# Nanobody mutations against a DUF3861 protein

The target was a DUF3861 domain-containing protein from Acidobacteriaceae.

Target sequence: MYQYRITLEGLGALEGSTAVFETENHDDLFVVLGRMAGRLGLSEEETKSFGVGLKLFGEPILKHKDNALLQTMKPAFLEFMKTMKEQIIAQEKAAQEAEAAK

Starting nanobody, numbered sequentially: QVQLQESGGGLVQAGGSLRLSCAASGRTSSIAFIGWFRQAPGKEREFVATVSARIDIMVYADFVKGRFTLSRDNAKNMVYLQMNSLKPEDTAVYYCGADTISKLFGPFEDYDYWGQGTQVTVSS

This is the structural model for those sequences.
């Protein structure tokens, strides 16, 4: 398990507001972000937001098998993860084939 | 296929500095990270530091803190490892590795391509 301290720091109208918490994940989130970058049609900042959010959102869904609310989301979450992975792999394969054809 | 070539190794006295370079060529668009690993005689290969090819993320092993610094030149497909305050225990063969998108959530240490290595020797 990798450990993280997450800090939310307010900007502009929210300046001075903070929230700090610690979390664990099986994945190295920095690696996940680097592997996602440029692969989902998102900006760099959107990739950071999406990638961190995805892993933080998924952890309680996968962990709390007896939480009825969270379990309603689990099938859709797993299908989304599968689709995202397949899309990224398919894009890489298509790029390889296009390069080989030249 | 990705080819990696390390350079910049050598012999240096304790407290000295070296800069390692890793040149990537071939299908570099598939690279997610370029990282440095090292292996001393009789030891397993260990992670040193890595940098994302596309986003401003750098990761360092705990033993590196403050002594080694990564930088990259995306136009030249180069990654540099500046090693300062070198100690005899830093003596090892240093390898450059490339992680590709082949596994989105796989183990970090399972890089797909490796260079031949460059020897770093730090005398006491």
């Amino acid at each position: 398990m990798y450990q993280y301290r997450i800090t939310l720091e307010g900007l502009g109208a929210l300046e001075g507001s903070t929230a700090v918490f610690e979390t664990e994940n099986h994945d190295d989130l920095f690696v996940v972000l680097g592997r996602m970058a440029g692969r989902l049609g998102l900006s760099e900042e959107e990739t950071k937001s999406f990638g961190v959010g995805l892993k933080l959102f998924g952890e309680p869904i996968l962990k709390h098998k007896d939480n009825a609310l969270l379990q309603t989301m689990k099938p859709a979450f797993l299908e989304f993860m599968k689709t995202m992975k397949e899309q990224i792999i398919a894009q890489e394969k298509a790029a390889q084939e296009a390069e080989a054809a030249k | 296929q990705v080819q990696l070539q390390e350079s910049g190794g050598g012999l240096v006295q304790a407290g000295g500095s070296l800069r390692l370079s890793c040149a990537a060529s071939g299908r570099t668009s598939s690279i997610a990270f370029i990282g440095w690993f090292r292996q001393a005689p009789g030891k397993e290969r260990e992670f040193v530091a890595t940098v994302s090819a596309r986003i401003d993320i750098m990761v360092y092993a705990d033993f590196v803190k403050g002594r080694f610094t990564l930088s990259r030149d995306n136009a030249k497909n180069m990654v540099y490892l500046q090693m300062n305050s070198l100690k005899p225990e830093d003596t090892a063969v240093y390898y450059c590795g490339a992680d590709t998108i082949s596994k989105l959530f796989g183990p970090f240490e399972d890089y797909d391509y490796w260079g031949q290595g460059t020897q770093v020797t730090v005398s006491s």

Nothing was assayed: all structures and effects on binding are a model's predictions.

## Trial 1: Arg27Leu + Arg54Tyr + Ile101Asp

One residue changed in each of the binder's recognition loops, CDR1, CDR2 and CDR3. The starting design, serving as the parent sequence, had no reliable placement on the target, so its contacts were unknown. Introduced together, the mutations were a predicted setback for binding. The variant was also unplaced, leaving no structural explanation.

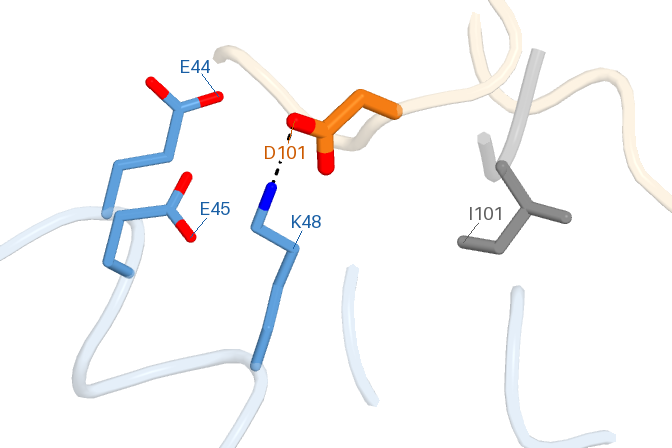
Ile101Asp near target Glu44, Glu45 and Lys48, with the parent overlaid on the variant's pose (old side chain gray, new orange, target residues blue). Only one of the repeated predictions is pictured each time, with dashes for its possible hydrogen bonds; some don't hold up in repeat predictions, and the text doesn't count them.

## Trial 2: Ala32Leu + Phe33Val + Leu104Ser

Two CDR1 residues became branched aliphatics and a CDR3 leucine became small and polar; none had known partners. This set underperformed the parent sequence in the prediction. Its position on the target remained uncertain.

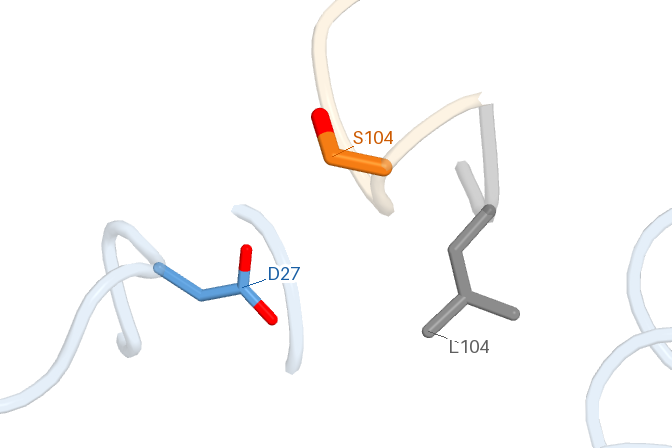
Leu104Ser near target Asp27, with the parent overlaid on the variant's pose.

## Trial 3: Ala32Val + Leu104Met

Positions 32 and 104, their contacts still unknown, received milder mutations that kept both nonpolar. Weaker binding was computed, with no dependable pose to show why.

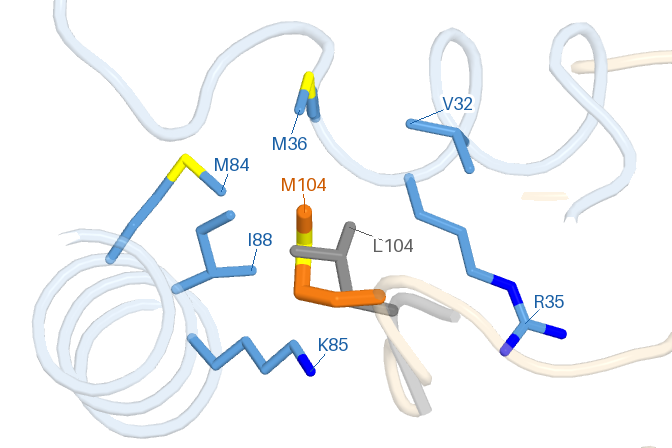
Leu104Met with target Arg35, Met36, Met84 and Ile88.

## Trial 4: Asp99Phe + Ile101Phe + Phe108His

Three CDR3 residues without assigned contacts changed, removing an acid and adding aromatic bulk. In the computational screen, the combination was predicted to weaken binding. No trustworthy complex emerged.

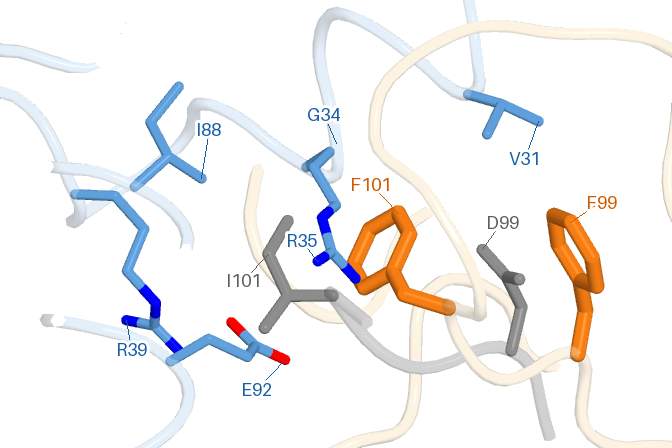
Ile101Phe and Asp99Phe with target Val31, Arg35, Arg39 and Ile88.

## Trial 5: Ser29Gln + Ile55Lys + Ile101Val

These mutations lengthened a polar CDR1 side chain, put a charge in CDR2 and trimmed a CDR3 residue, all at sites without known partners. If they were made, binding would probably be about the same. The pose stayed unresolved, and the parent sequence was retained.

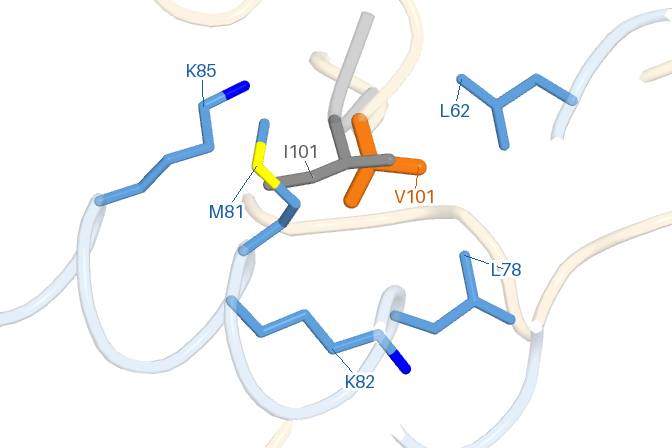
Ile101Val near target Leu78, Met81 and Lys85, with the parent overlaid on the variant's pose.

## Trial 6: Phe33Ile + Arg54Tyr + Ile57Leu

CDR1 lost an aromatic ring, while CDR2 gained one and exchanged isoleucine for its isomer. The old contacts were undetermined. In this binder, the set was predicted to hinder binding, again without a credible pose to interpret.

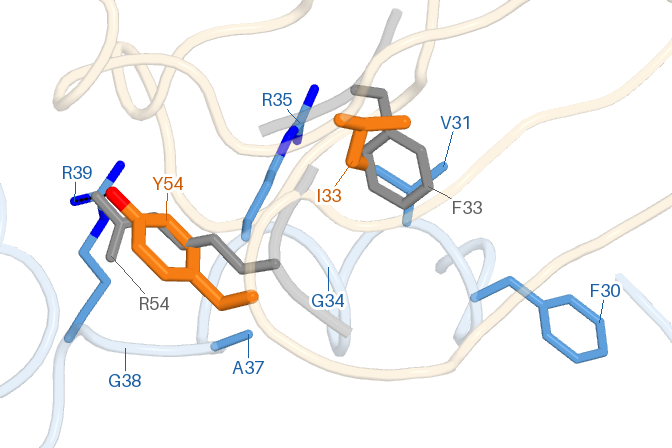
Arg54Tyr and Phe33Ile with target Phe30, Val31, Ala37 and Arg39.

## Trial 7: Ser29Tyr + Phe33Asn

Within CDR1, a small polar residue became aromatic and an aromatic residue became polar; neither had established contacts. The pair outperformed the parent sequence in the prediction and was carried forward.

A credible pose now appeared. Binder Tyr29 packed against target Glu92 and Ala95, and its backbone hydrogen-bonded to target Arg39. Binder Asn33 hydrogen-bonded to the backbone of target Val31. An amide side chain can make that bond, unlike the phenylalanine, valine and isoleucine seen here earlier. This may have helped seat the loop, although neither mutation was tested alone.

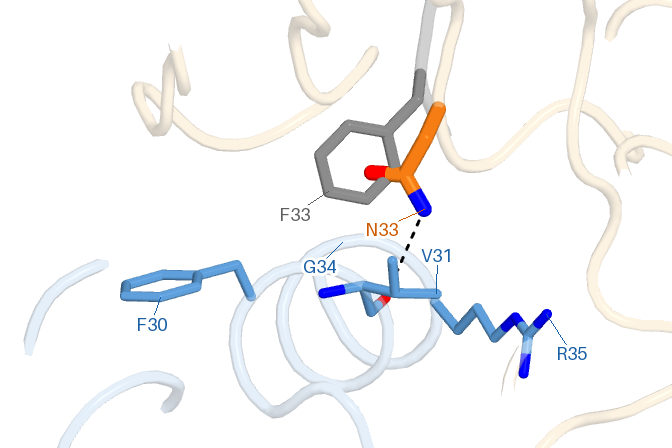
Phe33Asn with target Phe30, Val31, Gly34 and Arg35.

## Trial 8: Ile57Trp + Lys103Gln + Leu104Asp

In CDR2, Ile57 rested on target Phe30 and Leu33. In CDR3, the backbones of Lys103 and Leu104 hydrogen-bonded to target Arg35, and Leu104 also lay against target Arg35, Lys85 and Ile88.

Much weaker binding was computed, and the pose became unreliable. Tryptophan may have crowded its site, while aspartate, despite the basic neighbours, could not supply leucine's nonpolar surface.

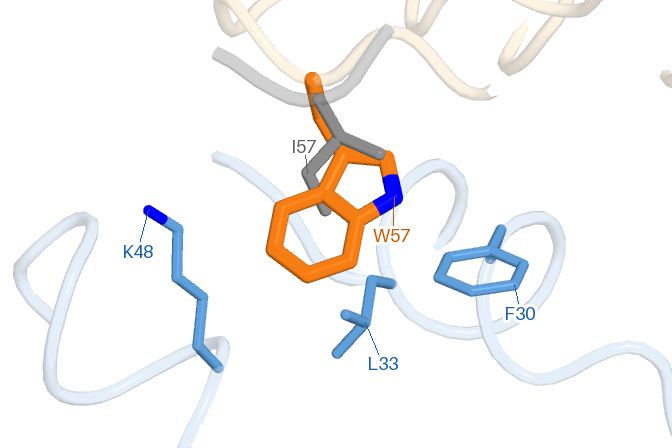
Ile57Trp with target Phe30, Leu33 and Lys48.

## Trial 9: Ser52Ala + Ala53Trp + Ile101Val

In CDR2, Ser52 grazed target Phe30 and Gly34, and Ala53 had no lasting contact. In CDR3, Ile101 packed against target Arg35, Arg39 and Glu92. The screen predicted stronger binding, and this variant became the parent sequence.

Ala52 only brushed target Gly34, and Trp53 found no stable partner. Val101 kept the old contacts and added target Ile88, perhaps because the shorter side chain settled in more closely. Its contribution was uncertain, since Ile101Val had also belonged to the neutral set in trial 5.

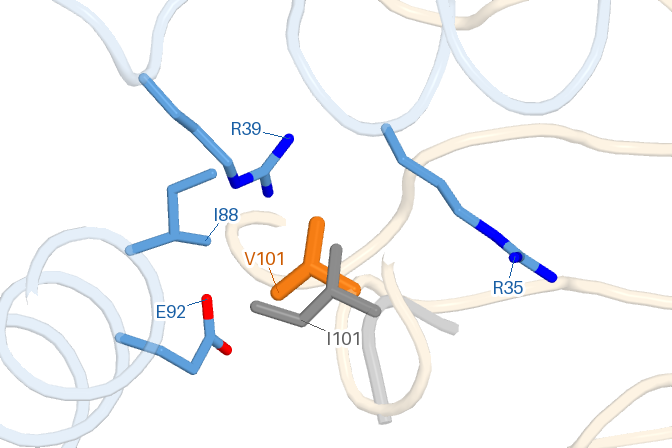
Ile101Val with target Arg35, Arg39, Ile88 and Glu92.

## Trial 10: Ile31Asp + Val59Trp + Thr100Asp

Ile31 in CDR1 and Thr100 in CDR3 lightly touched target Arg39 and Arg35, respectively. Val59 in CDR2 packed against target Phe30. If these mutations were made, binding would probably be severely compromised.

No reliable pose survived. Acids near arginines need suitable geometry to repay the cost of shedding water, and these may have lacked it. The bulky tryptophan was another possible cause.

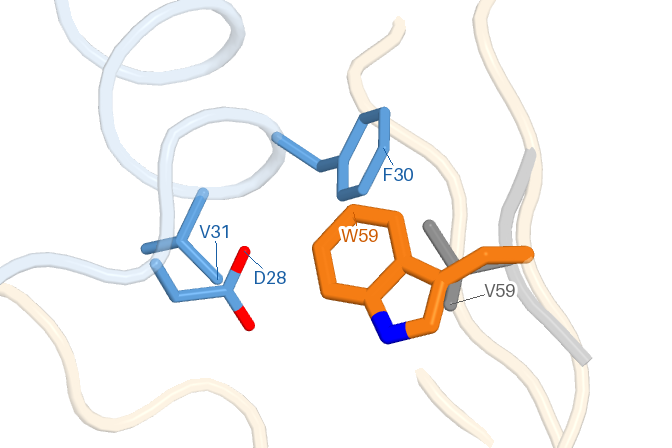
Val59Trp overlaid on the parent's pose, with target Asp28, Phe30 and Val31.

## Trial 11: Ile31Asp + Lys103Tyr

Binder Ile31 skimmed target Arg39, while Lys103 bonded to target Arg35 through its backbone. Introducing this pair was a large predicted setback, and the complex could no longer be placed with confidence. Recurring in two such losses made Ile31Asp suspect, but Lys103 had also changed in trial 8, so neither mutation could be singled out.

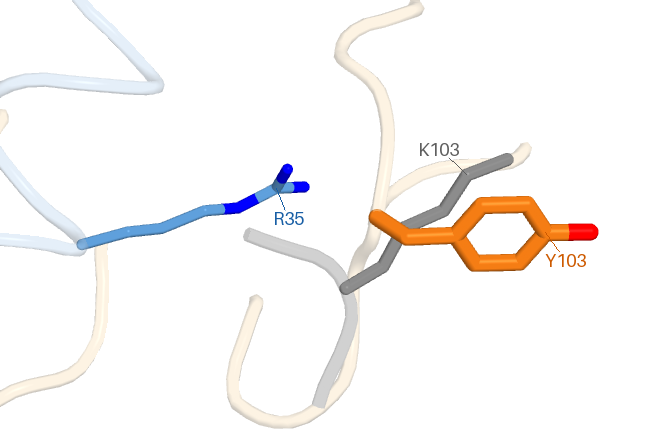
Lys103Tyr overlaid on the parent's pose, with target Arg35.

## Trial 12: Ala32Gly + Leu104Ile + Gly106Pro

Binder Ala32 packed against target Arg35. Leu104 touched target Arg35, Met84, Lys85 and Ile88, with a backbone bond to Arg35, and the Gly106 backbone bonded to target Asp27. The set was predicted to fall short of the parent sequence.

Gly32 only grazed target Gly34 and Arg35, Ile104 kept just Lys85 and Ile88, and Pro106 lay against target Val31. Binder Asp99 gained packing on Arg35, but the backbone bonds from positions 104 and 106 disappeared. Isoleucine's branching near the main chain and proline's rigid ring may have distorted CDR3.

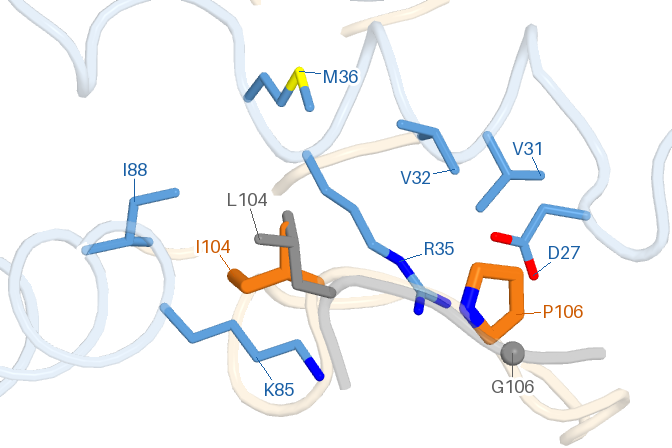
Leu104Ile and Gly106Pro with target Asp27, Val31, Arg35, Lys85 and Ile88.

## Trial 13: Ile55Arg + Leu104Ile + Phe105Trp

Binder Ile55 lay against target Ala37, Glu44, Thr47 and Lys48, and Leu104 held the contacts just described. Phe105 nestled among target Val32, Met36, Lys55, Met81 and Met84.

Computed binding was far weaker, with no dependable pose. Tryptophan may have overfilled the largely hydrophobic site around Phe105, though the other mutations also disturbed well-packed residues.

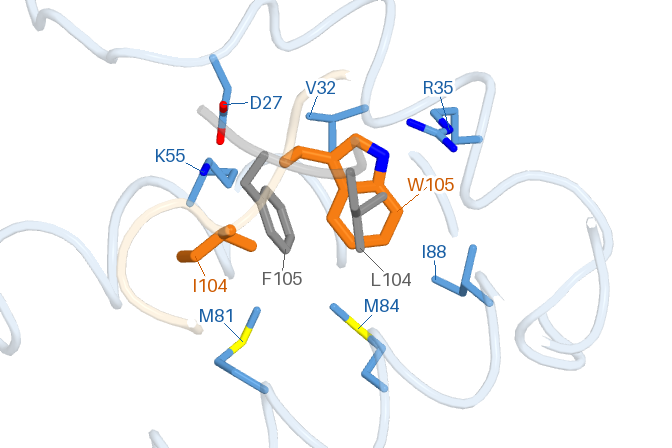
Phe105Trp and Leu104Ile with target Val32, Arg35, Met81, Met84 and Ile88.

## Trial 14: Ile55Glu + Asp99Ser + Val101Ile

Binder Ile55 occupied the same patch, Asp99 formed a salt bridge with target Arg35, and Val101 touched target Arg35, Arg39, Ile88 and Glu92. The screen predicted a sharp weakening of binding, and the pose was lost.

Serine could not preserve the salt bridge. Position 55 may also prefer a nonpolar residue, since both charges accompanied large losses here. Lysine had appeared in a neutral set, but before any pose was established.

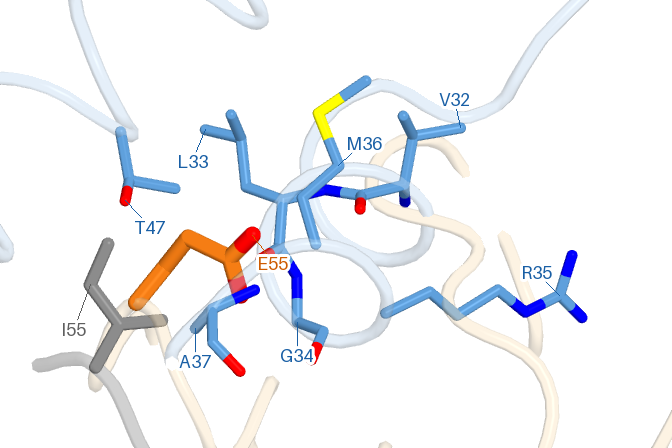
Ile55Glu overlaid on the parent's pose, with target Leu33, Ala37 and Thr47.

## Trial 15: Pro107Gly + Phe108Arg + Tyr111Phe

Late in CDR3, Pro107 brushed target Asp27, Phe108 grazed target Tyr2 and Arg35, and Tyr111 had no persistent partner. With these mutations, binding would probably be improved, and the variant became the parent sequence.

The Gly107 backbone hydrogen-bonded to target Arg35. Arg108 formed a salt bridge with target Asp28 and packed on target Val31, which Phe111 lightly touched. Backbone bonds also appeared from binder Phe105 to Arg35 and from binder Gly106 to the Asp28 backbone, and binder Asn33 gained packing on Val31.

In exchange, binder Tyr29 left target Glu92, and Phe105 left target Met36 and Met84. Glycine's flexibility and arginine's complementary charge plausibly let the loop trade some packing for polar bonds.

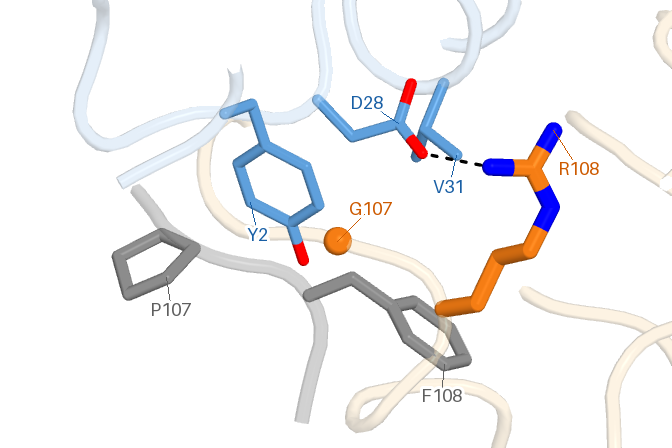
Phe108Arg and Pro107Gly with target Tyr2, Asp28 and Val31, the parent overlaid on the variant's pose.

## Trial 16: Arg27His + Arg54Lys + Val59Tyr

Binder Arg27 rested on target Gln96, Arg54 touched target Ala37 near the like-charged Arg39, and Val59 packed on target Phe30. Together, the mutations were a predicted setback.

His27 had no consistent contact. Lys54 touched Ala37 and Arg39 but remained positive. Tyr59 kept Phe30 and hydrogen-bonded to target Asp28, while binder Arg108 lost its packing on target Val31. The new bond apparently did not offset the losses.

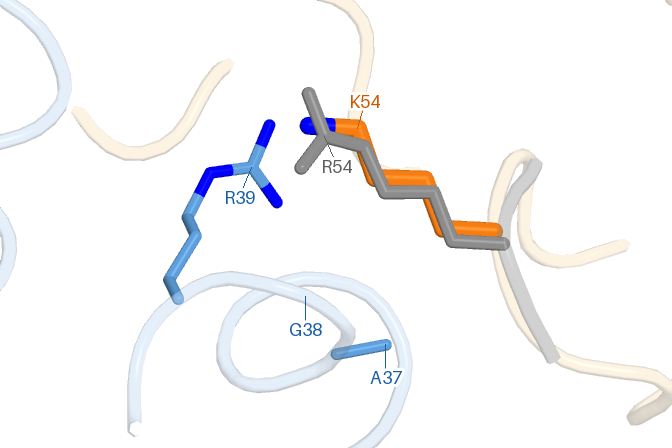
Arg54Lys with target Ala37, Gly38 and Arg39.

## Trial 17: Asp99Ile + Gly106Thr

Binder Asp99 was salt-bridged to target Arg35, and the Gly106 backbone bonded to target Asp27 and Asp28. In the prediction, this pair fell far below the parent sequence.

Ile99 packed on target Val31 and Thr106 merely brushed Asp27, with the old bonds gone. Binder Asn33 and Gly107 lost their hydrogen bonds too, and Phe105 left Asp27. New CDR1 contacts with target Glu92 and Gln96 did not compensate. The polar network probably depended on an acid at 99, glycine's backbone freedom at 106, or both.

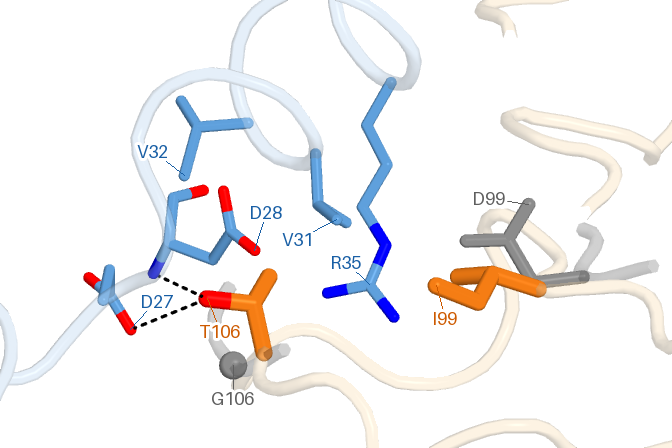
Gly106Thr and Asp99Ile with target Asp27, Asp28, Val31 and Arg35.

## The final design

The trial 15 variant was the best overall, combining Ser29Tyr + Phe33Asn + Ser52Ala + Ala53Trp + Ile101Val + Pro107Gly + Phe108Arg + Tyr111Phe. Its predicted binding far exceeded that of the start, with moderate confidence in the interface.

Final sequence: QVQLQESGGGLVQAGGSLRLSCAASGRTYSIANIGWFRQAPGKEREFVATVAWRIDIMVYADFVKGRFTLSRDNAKNMVYLQMNSLKPEDTAVYYCGADTVSKLFGGREDFDYWGQGTQVTVSS

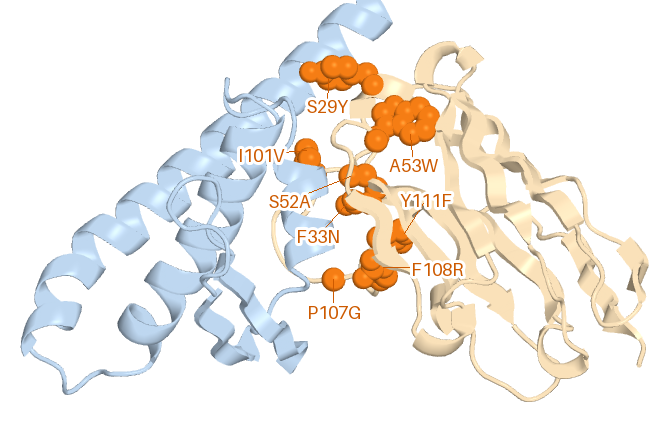
The final complex, with the target pale blue, the binder pale orange and mutated side chains as orange spheres.

## What the target wants from a binder

The predictions favored a CDR3 organized around target Arg35, with an acid at binder position 99 and backbone bonds from 103, 104, 105 and 107. Glycines at 106 and 107, followed by arginine at 108, suited the neighbouring target Asp27 and Asp28.

Nonpolar residues carried much of the packing: binder Val101 and Leu104 against target Ile88, Phe105 against target Val32 and Met81, Ile55 against target Ala37, and Ile57 and Val59 against target Phe30. In CDR1, the models favored asparagine at 33 beside target Val31 and tyrosine at 29 beside target Ala95.

They disfavored sets that removed Asp99, replaced Lys103, Leu104 or Gly106, put a charge at 31 or 55, or placed tryptophan at 57, 59 or 105. Because every trial combined mutations, these single-position preferences remain inferences.